# A nanobody against small ribosomal subunit protein uS5

Target, uS5: MAKRRKTSREKKEDTNWQERVIQIRRVSKVVKGGKKLSFRAIVVVGNETGQVGVGVGKAGDVIGAVRKGVADGKKQLIEVPLTKSNSITHITNGVSGGAKVVVRPAAPGTGVIAGGAVRTVLELAGVKNILAKQLGSNNPLNNARAAINALETLRTFSEVAEERGVSVEHLYT

Starting nanobody: QLQLVESGGGLVQAGGSMRLSCAASRNIAVYPVGWHRQAPGKQRELVAKIWRTLTDYADSVKGRFTISRDNTKNTVYLQMNSLKVEDTAVYYCAAERLWSGEEYWGQGTQVTVSS

Folding the sequences together gives this model.
């Protein structure tokens, strides 16, 4: 796959990368000599066209923590094969820590039926029609990662067809 | 490409106030934006930064400077109060695209504080 280095003018529908913070916490660490304060940010990054990631950043200031969280999320991007109705191909689930997320396809017009961190992941992935259930832990990071893990199980019909040596049309039947 | 233009600099007496503006050519709301300054012969230093509603300041300006943003005008402001002679510098507006780390800089505006 060719890597691009195009001018932004020619690429008008250039990927619209967004970042959203789902949690910021002040973190103190007790060391010999006192306390050290820092901030921890949990950030979701995505282009709303099938790429999404979750990152964690820590720094001495909030914006620095967010910056590191964006960089971390960029390293962990996944590709989500979106259907033509901006949903997913099949029901799936993912787990992380004590969190479990189940997602299932939905018809156009349904919207994103999901809570909290899971909704942010799905929206930044570009999913517009989906049903999600959060089972187990309500920890935002674990739920975001569980959603990522669920989406990561998805493959394009082209990828499955290639692996099995059949046509894409065969998979639709 | 994002373009930034600073304005509002000039001459002011110590103890006075001044507001700098940084106008952006497109939506600035998604970028962390910072004000930097560079006195002659000195290194450029960060003065204040803003991202969404989050702000941070250099210790030397805390309580005197306020960074703010008006997304309807694609403009970031630096309100500078209780100005000191040591605040004399060229002030630059800079934005960072968090995704790529790419930085966009204005041409700068001179602020001169006389005693």
């Amino acid at each position: 796959m060719a890597k691009r280095r195009k001018t932004s003018r020619e690429k008008k529908e250039d990927t619209n990368w967004q970042e959203r913070v789902i949690q910021i916490r002040r973190v103190s660490k007790v060391v010999k000599g006192g306390k050290k304060l820092s901030f921890r940010a949990i950030v979701v990054v995505g282009n709303e066209t099938g790429q999404v990631g979750v990152g964690v950043g820590k720094a001495g200031d909030v914006i620095g923590a967010v910056r590191k969280g964006v960089a971390d999320g960029k390293k962990q991007l996944i590709e989500v094969p979106l259907t033509k109705s901006n949903s997913i191909t099949h029901i799936t689930n993912g787990v992380s820590g004590g969190a479990k997320v189940v997602v299932r396809p939905a018809a156009p017009g349904t919207g994103v039926i999901a809570g909290g961190a899971v909704r942010t992941v799905l929206e930044l992935a570009g999913v517009k029609n989906i049903l999600a259930k959060q089972l187990g832990s309500n920890n935002p990071l674990n739920n975001a990662r569980a959603a990522i893990n669920a989406l990561e199980t998805l493959r394009t019909f082209s990828e499955v067809a290639e692996e099995r040596g059949v046509s894409v049309e065969h998979l639709y039947t | 490409q994002l373009q930034l233009v600073e304005s509002g600099g000039g001459l002011v007496q110590a103890g006075g106030s001044m507001r700098l503006s940084c106008a952006a050519s497109r939506n600035i709301a998604v970028y962390p934006v910072g004000w930097h300054r560079q006195a002659p012969g000195k290194q450029r230093e960060l003065v204040a930064k803003i991202w969404r509603t989050l702000t941070d300041y250099a210790d030397s300006v805390k309580g005197r400077f306020t960074i703010s943003r008006d997304n309807t005008k694609n403009t970031v402001y630096l309100q500078m109060n209780s100005l000191k002679v040591e605040d004399t510098a060229v002030y630059y507006c800079a934005a960072e695209r968090l995704w790529s780390g790419e930085e966009y800089w204005g041409q700068g505006t001179q602020v001169t504080v006389s005693s």

The site on uS5 combines strand residues, including Q18, E19, V21 and I24, with a helix bearing V62, I63, V66, R67, V70 and K74. Target loops add residues such as W17 and D61.

All structures and outcomes here are computed predictions, with no experiment behind them. Numbering is sequential along each chain and follows no antibody scheme. Every substitution is in the binder, and each mutant is compared with the baseline, the best design up to that point.

## CDR2 across the strand and helix

What does W51L do?

Prediction: W51L comes out behind the starting design. The binder's tryptophan lies against target E19, V21 and V66, whereas the leucine mutant cannot be placed reliably. The broad ring probably bridges strand and helix in a way the smaller leucine cannot.

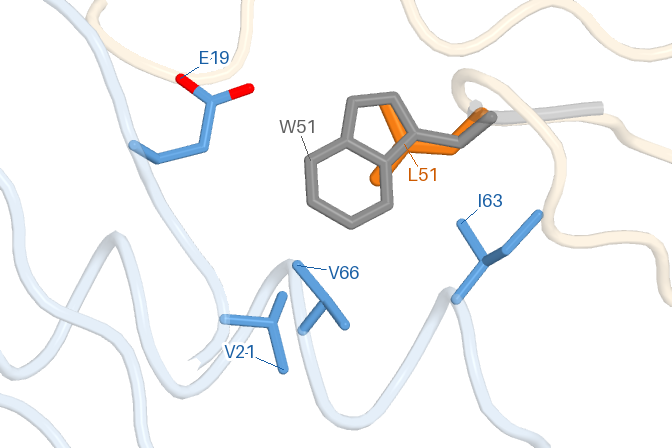
W51L with target E19, V21, I63 and V66, showing the old side chain in gray, the new in orange and the target residues in blue. These views use one predicted model apiece and draw its polar contacts as dashes; the text counts only contacts that most of the models share.

How does R52T compare?

Prediction: R52T scores about the same and is not kept. Threonine loses arginine's hydrogen bond to the target E19 backbone. Binder R97 gains one to the target W17 backbone, which may compensate.

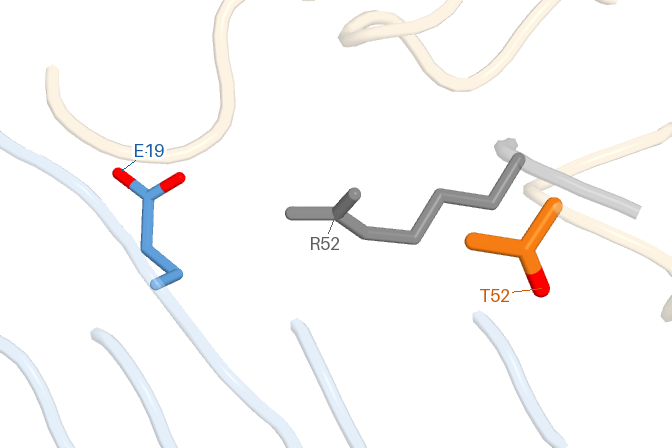
R52T with target E19.

What follows from K49H?

Prediction: K49H is roughly level with the baseline, so lysine stays. Histidine keeps the contact with target I63, but loses both the salt bridge to target D61 and the like-charge pairing with target R67. Attraction and repulsion may cancel here, and new contacts from binder P32 and D56 may also contribute.

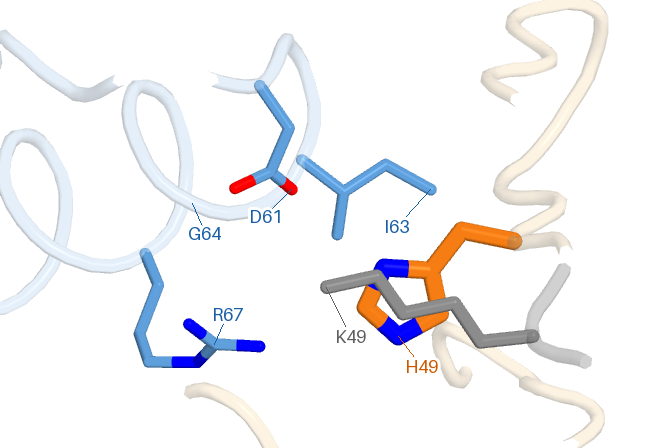
K49H with target D61, I63, G64 and R67.

## CDR3 and the edge of CDR2

How does L98R fare?

Prediction: L98R is expected to destabilize the complex. In CDR3, leucine nestles among target E19, R67 and V70, while the arginine mutant has no dependable placement. A longer, positive side chain plausibly fits poorly beside the target's own arginine and nonpolar valine.

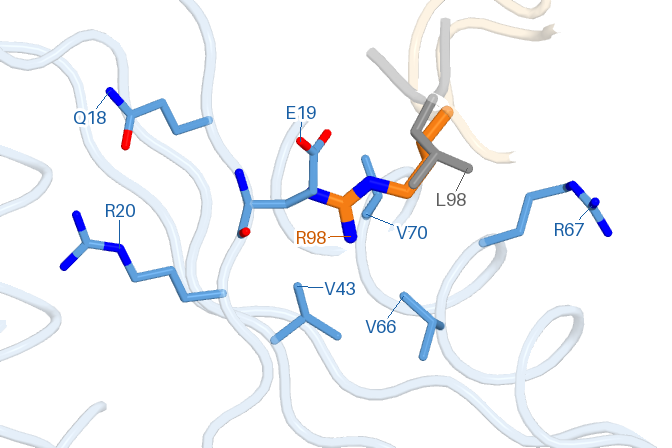
L98R overlaid on the baseline pose, with target residues including E19, V66, R67 and V70.

What about its neighbour, with R97Q?

Prediction: R97Q makes little difference to the score and is set aside. Arginine only grazes target T15 and W17, and glutamine makes no lasting contact, so there seems little to lose.

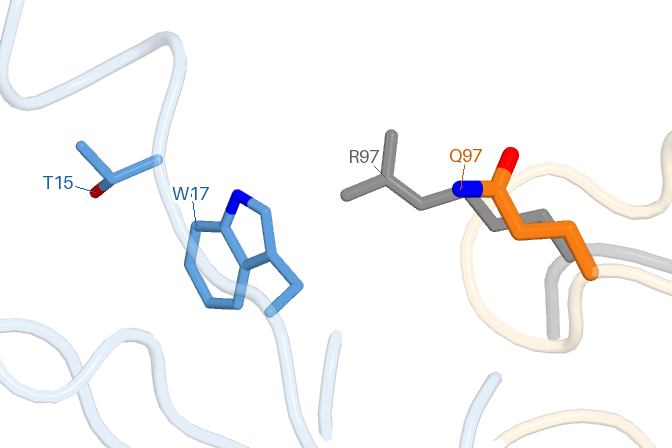
R97Q with target T15 and W17.

What is the effect of I50P in CDR2?

Prediction: I50P is inferior by the score. Isoleucine merely brushes target I63, yet the mutant's placement becomes uncertain. Proline restricts the backbone and lacks an amide hydrogen, so it may distort the segment carrying binder W51.

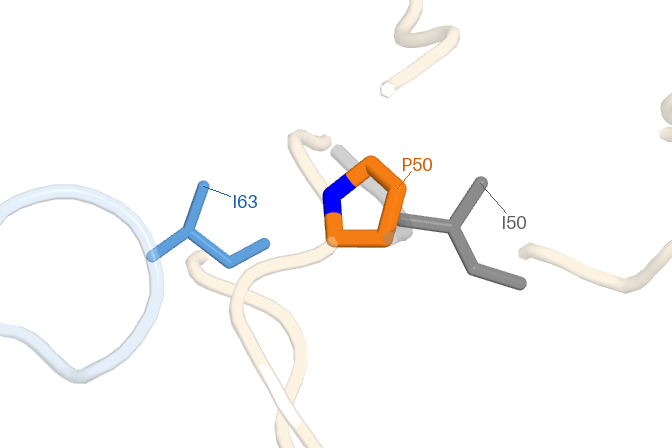
I50P overlaid on the baseline pose, with target I63.

## CDR1 and position 99 of CDR3

What happens with V30R in CDR1?

Prediction: V30R comes out ahead and becomes the baseline. Valine hardly reaches target E19, whereas arginine rests against target Q18. Binder P32 also gains contact with target I63, and binder W99 with target V45. No salt bridge appears, so arginine's reach may matter more than its charge.

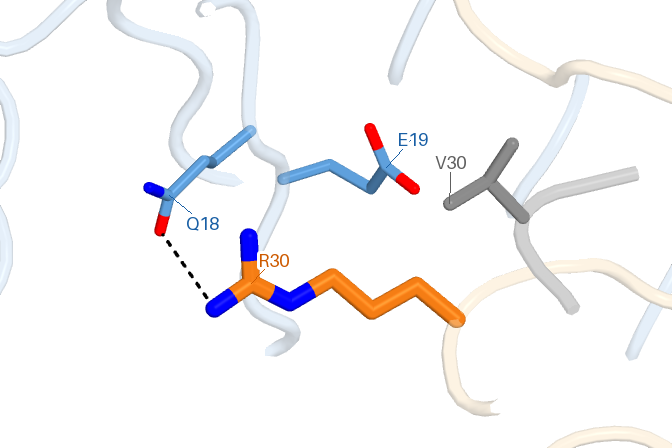
V30R with target Q18 and E19.

How does the pair W99F/Y104H perform?

Prediction: W99F/Y104H is superior by the score, and both substitutions carry forward. Phenylalanine keeps tryptophan's contacts with target W17, V45 and K74, including the backbone hydrogen bond to K74, and its backbone now also bonds to target E19. Binder position 104 has no persistent contact either way. The smaller ring may seat the loop better, but neither substitution can be credited alone.

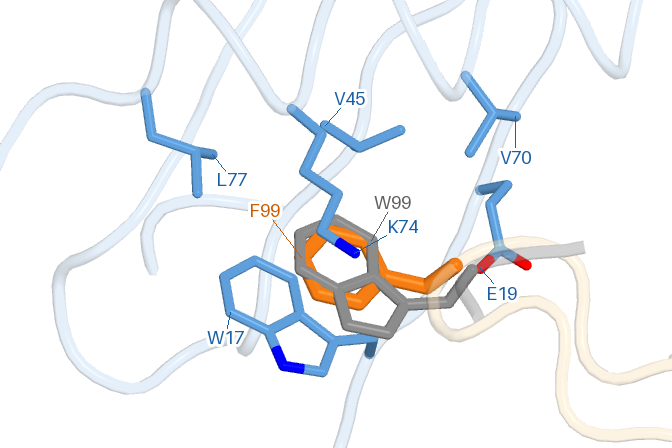
W99F with target W17, E19, V45, V70, K74 and L77.

What does P32A do in CDR1?

Prediction: P32A comes out far ahead and joins the baseline. Neither this baseline's proline nor the alanine touches the target consistently, but the nanobody settles differently. Binder R97 gains a salt bridge to target E19 and a hydrogen bond to the target W17 backbone, and binder D56 meets target V62. Binder K49 loses its bridge to target D61, and binder L98 parts from target E19. The benefit looks indirect, perhaps from relieving proline's constraint on the backbone.

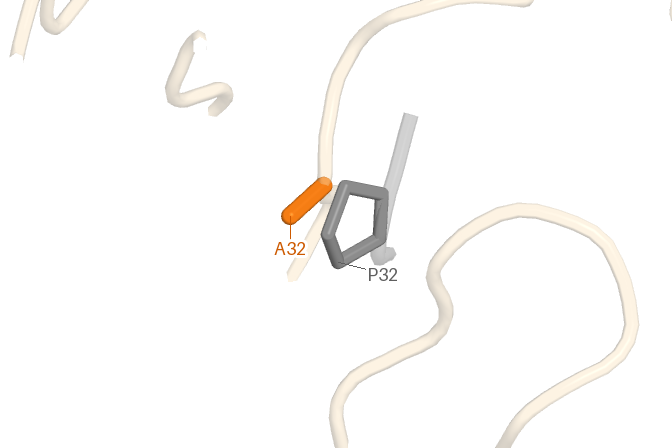
P32A, with no target residue near enough to draw.

Where does F99V rank?

Prediction: F99V falls behind the baseline. Phenylalanine touches target W17, E19, V45, V70 and K74. Valine retains side-chain contact only with W17 and V70, keeping the backbone bond to K74 but losing that to E19. Binder L98 also loses target V70. Being nonpolar is apparently not enough without the ring's size.

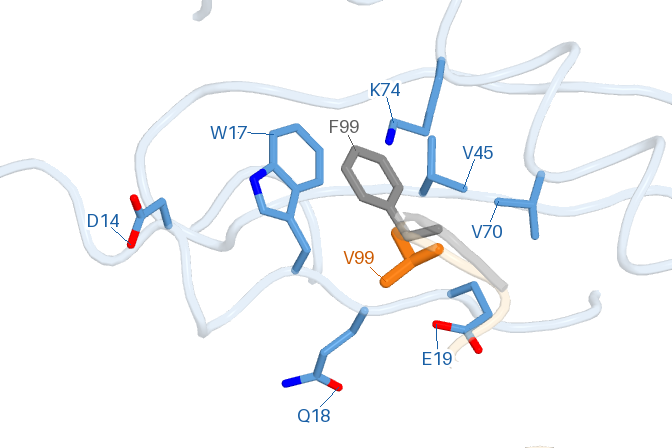
F99V with target residues including W17, E19, V45, V70 and K74.

And F99Q?

Prediction: By the score, F99Q is inferior, so phenylalanine stays. Glutamine reaches target W17 and K74 but gives up E19, V45 and V70, and binder L98 again loses target V70. Together with valine, this suggests that the largely nonpolar patch prefers a broad aromatic face.

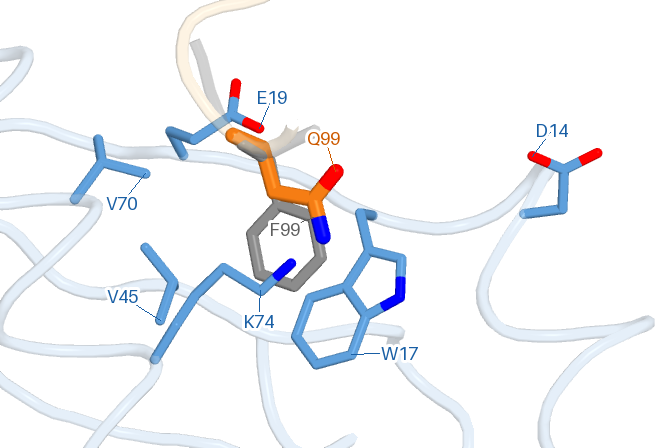
F99Q with target residues including W17, E19, V45, V70 and K74.

## Charged positions near target D61 and E19

What comes of D56H in CDR2?

Prediction: D56H roughly ties with the baseline, which stands. Aspartate sits against target D61, V62 and I63 and hydrogen-bonds to the backbone of the latter two, while histidine touches only D61. Removing a negative charge from beside that acidic residue may offset the lost bonds.

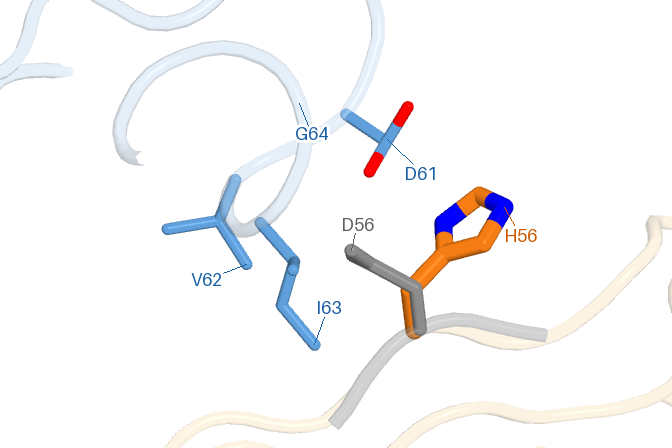
D56H with target D61, V62, I63 and G64.

How does R97N fare in CDR3?

Prediction: R97N leaves the score about unchanged and is not adopted. Asparagine loses arginine's salt bridge to target E19 and its hydrogen bonds to the backbone of target D14 and W17. The nanobody repositions, and binder R30 leaves target Q18 to take over the E19 and W17 interactions, which may explain the tolerance.

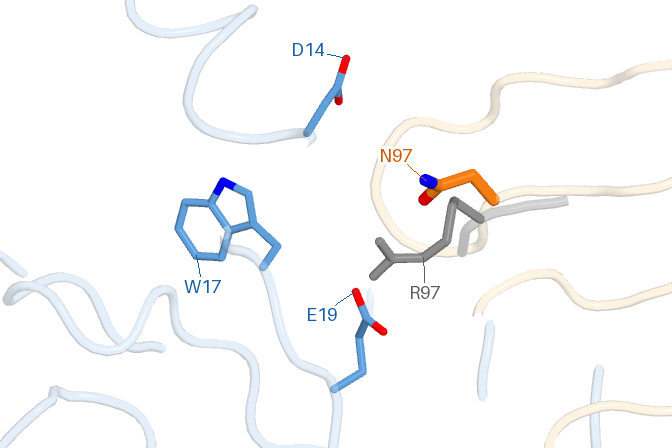
R97N with target D14, W17 and E19.

What does K49R bring?

Prediction: K49R comes out about even, and lysine remains. Arginine adds a salt bridge to target D61 while still touching target I63, but it stays near the positive target R67. As with histidine, the bridge seems to have little net effect.

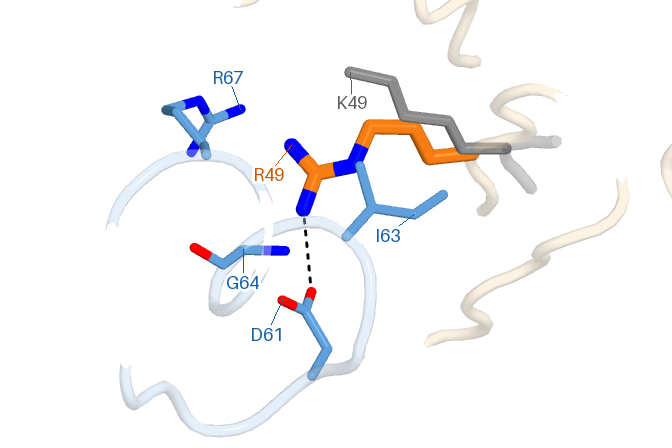
K49R with target D61, I63, G64 and R67.

## The nonpolar face of CDR2

What results from W51S/E103K?

Prediction: W51S/E103K is expected to destabilize the complex greatly. Tryptophan covers target E19, V21, I63 and V66, binder E103 in CDR3 has no regular contact, and the mutant yields no trustworthy arrangement. Losing the ring is the likelier cause, in line with W51L, although the charge reversal is not tested separately.

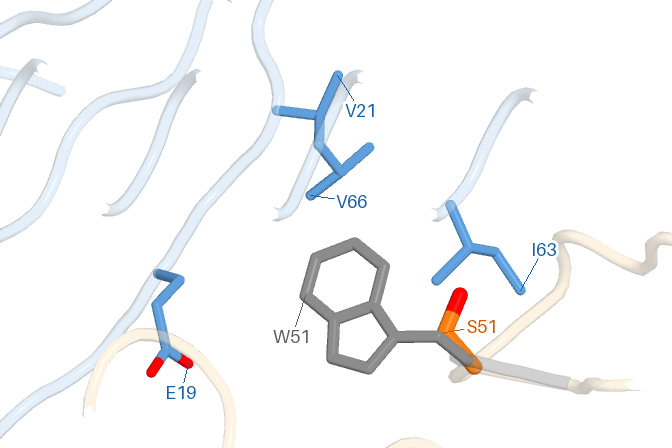
W51S overlaid on the baseline pose, with target E19, V21, I63 and V66.

How does L54D compare?

Prediction: L54D is far inferior by the score. Leucine lies against target I24 and V62, and aspartate keeps only V62. The nanobody moves, and binder D56 loses its contact with target V62 and its bonds to the backbone of target V62 and I63. Placing a charge against this nonpolar surface is probably costly.

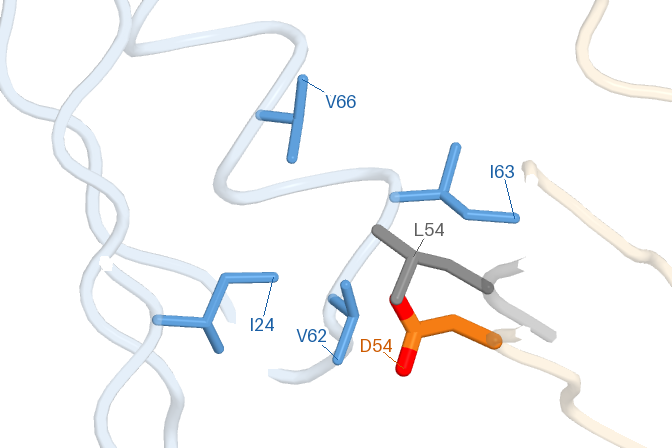
L54D with target I24, V62, I63 and V66.

## The whole interface

The best design of the series carries V30R/P32A/W99F/Y104H. It comes out far ahead of the start in the prediction, and its interface is modelled with confidence.

Its sequence: QLQLVESGGGLVQAGGSMRLSCAASRNIARYAVGWHRQAPGKQRELVAKIWRTLTDYADSVKGRFTISRDNTKNTVYLQMNSLKVEDTAVYYCAAERLFSGEEHWGQGTQVTVSS

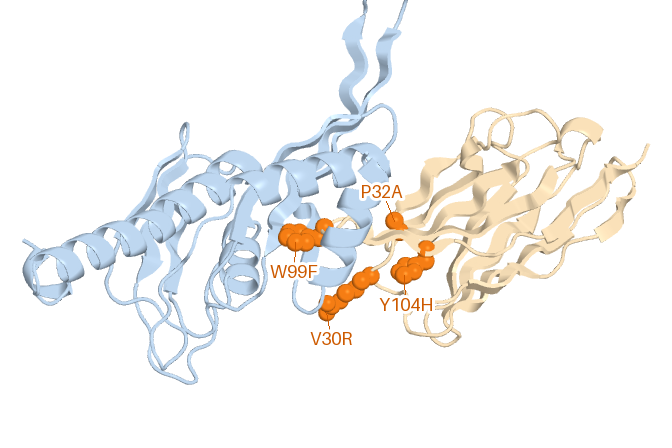
The final complex, with the target in pale blue, the binder in pale orange and the side chains that differ from the start as orange spheres.

What does uS5 want from a binder?

The predictions favor a nonpolar core spanning the target's strands and helix. In CDR2, this means a large aromatic at 51 over target V21 and V66, and leucine at 54 against target I24 and V62. In CDR3, it means leucine at 98 beside target R67 and V70, and an aromatic ring at 99 among target W17, V45 and K74.

In CDR1, they favor the long arginine at 30 and, strongly, alanine over proline at 32. Binder positions 49, 52, 56 and 97 tolerate the replacements tried, even when salt bridges or hydrogen bonds come and go. The predictions weigh against small replacements for the rings at binder positions 51 and 99, aspartate at 54, arginine at 98, and proline at 32 or 50.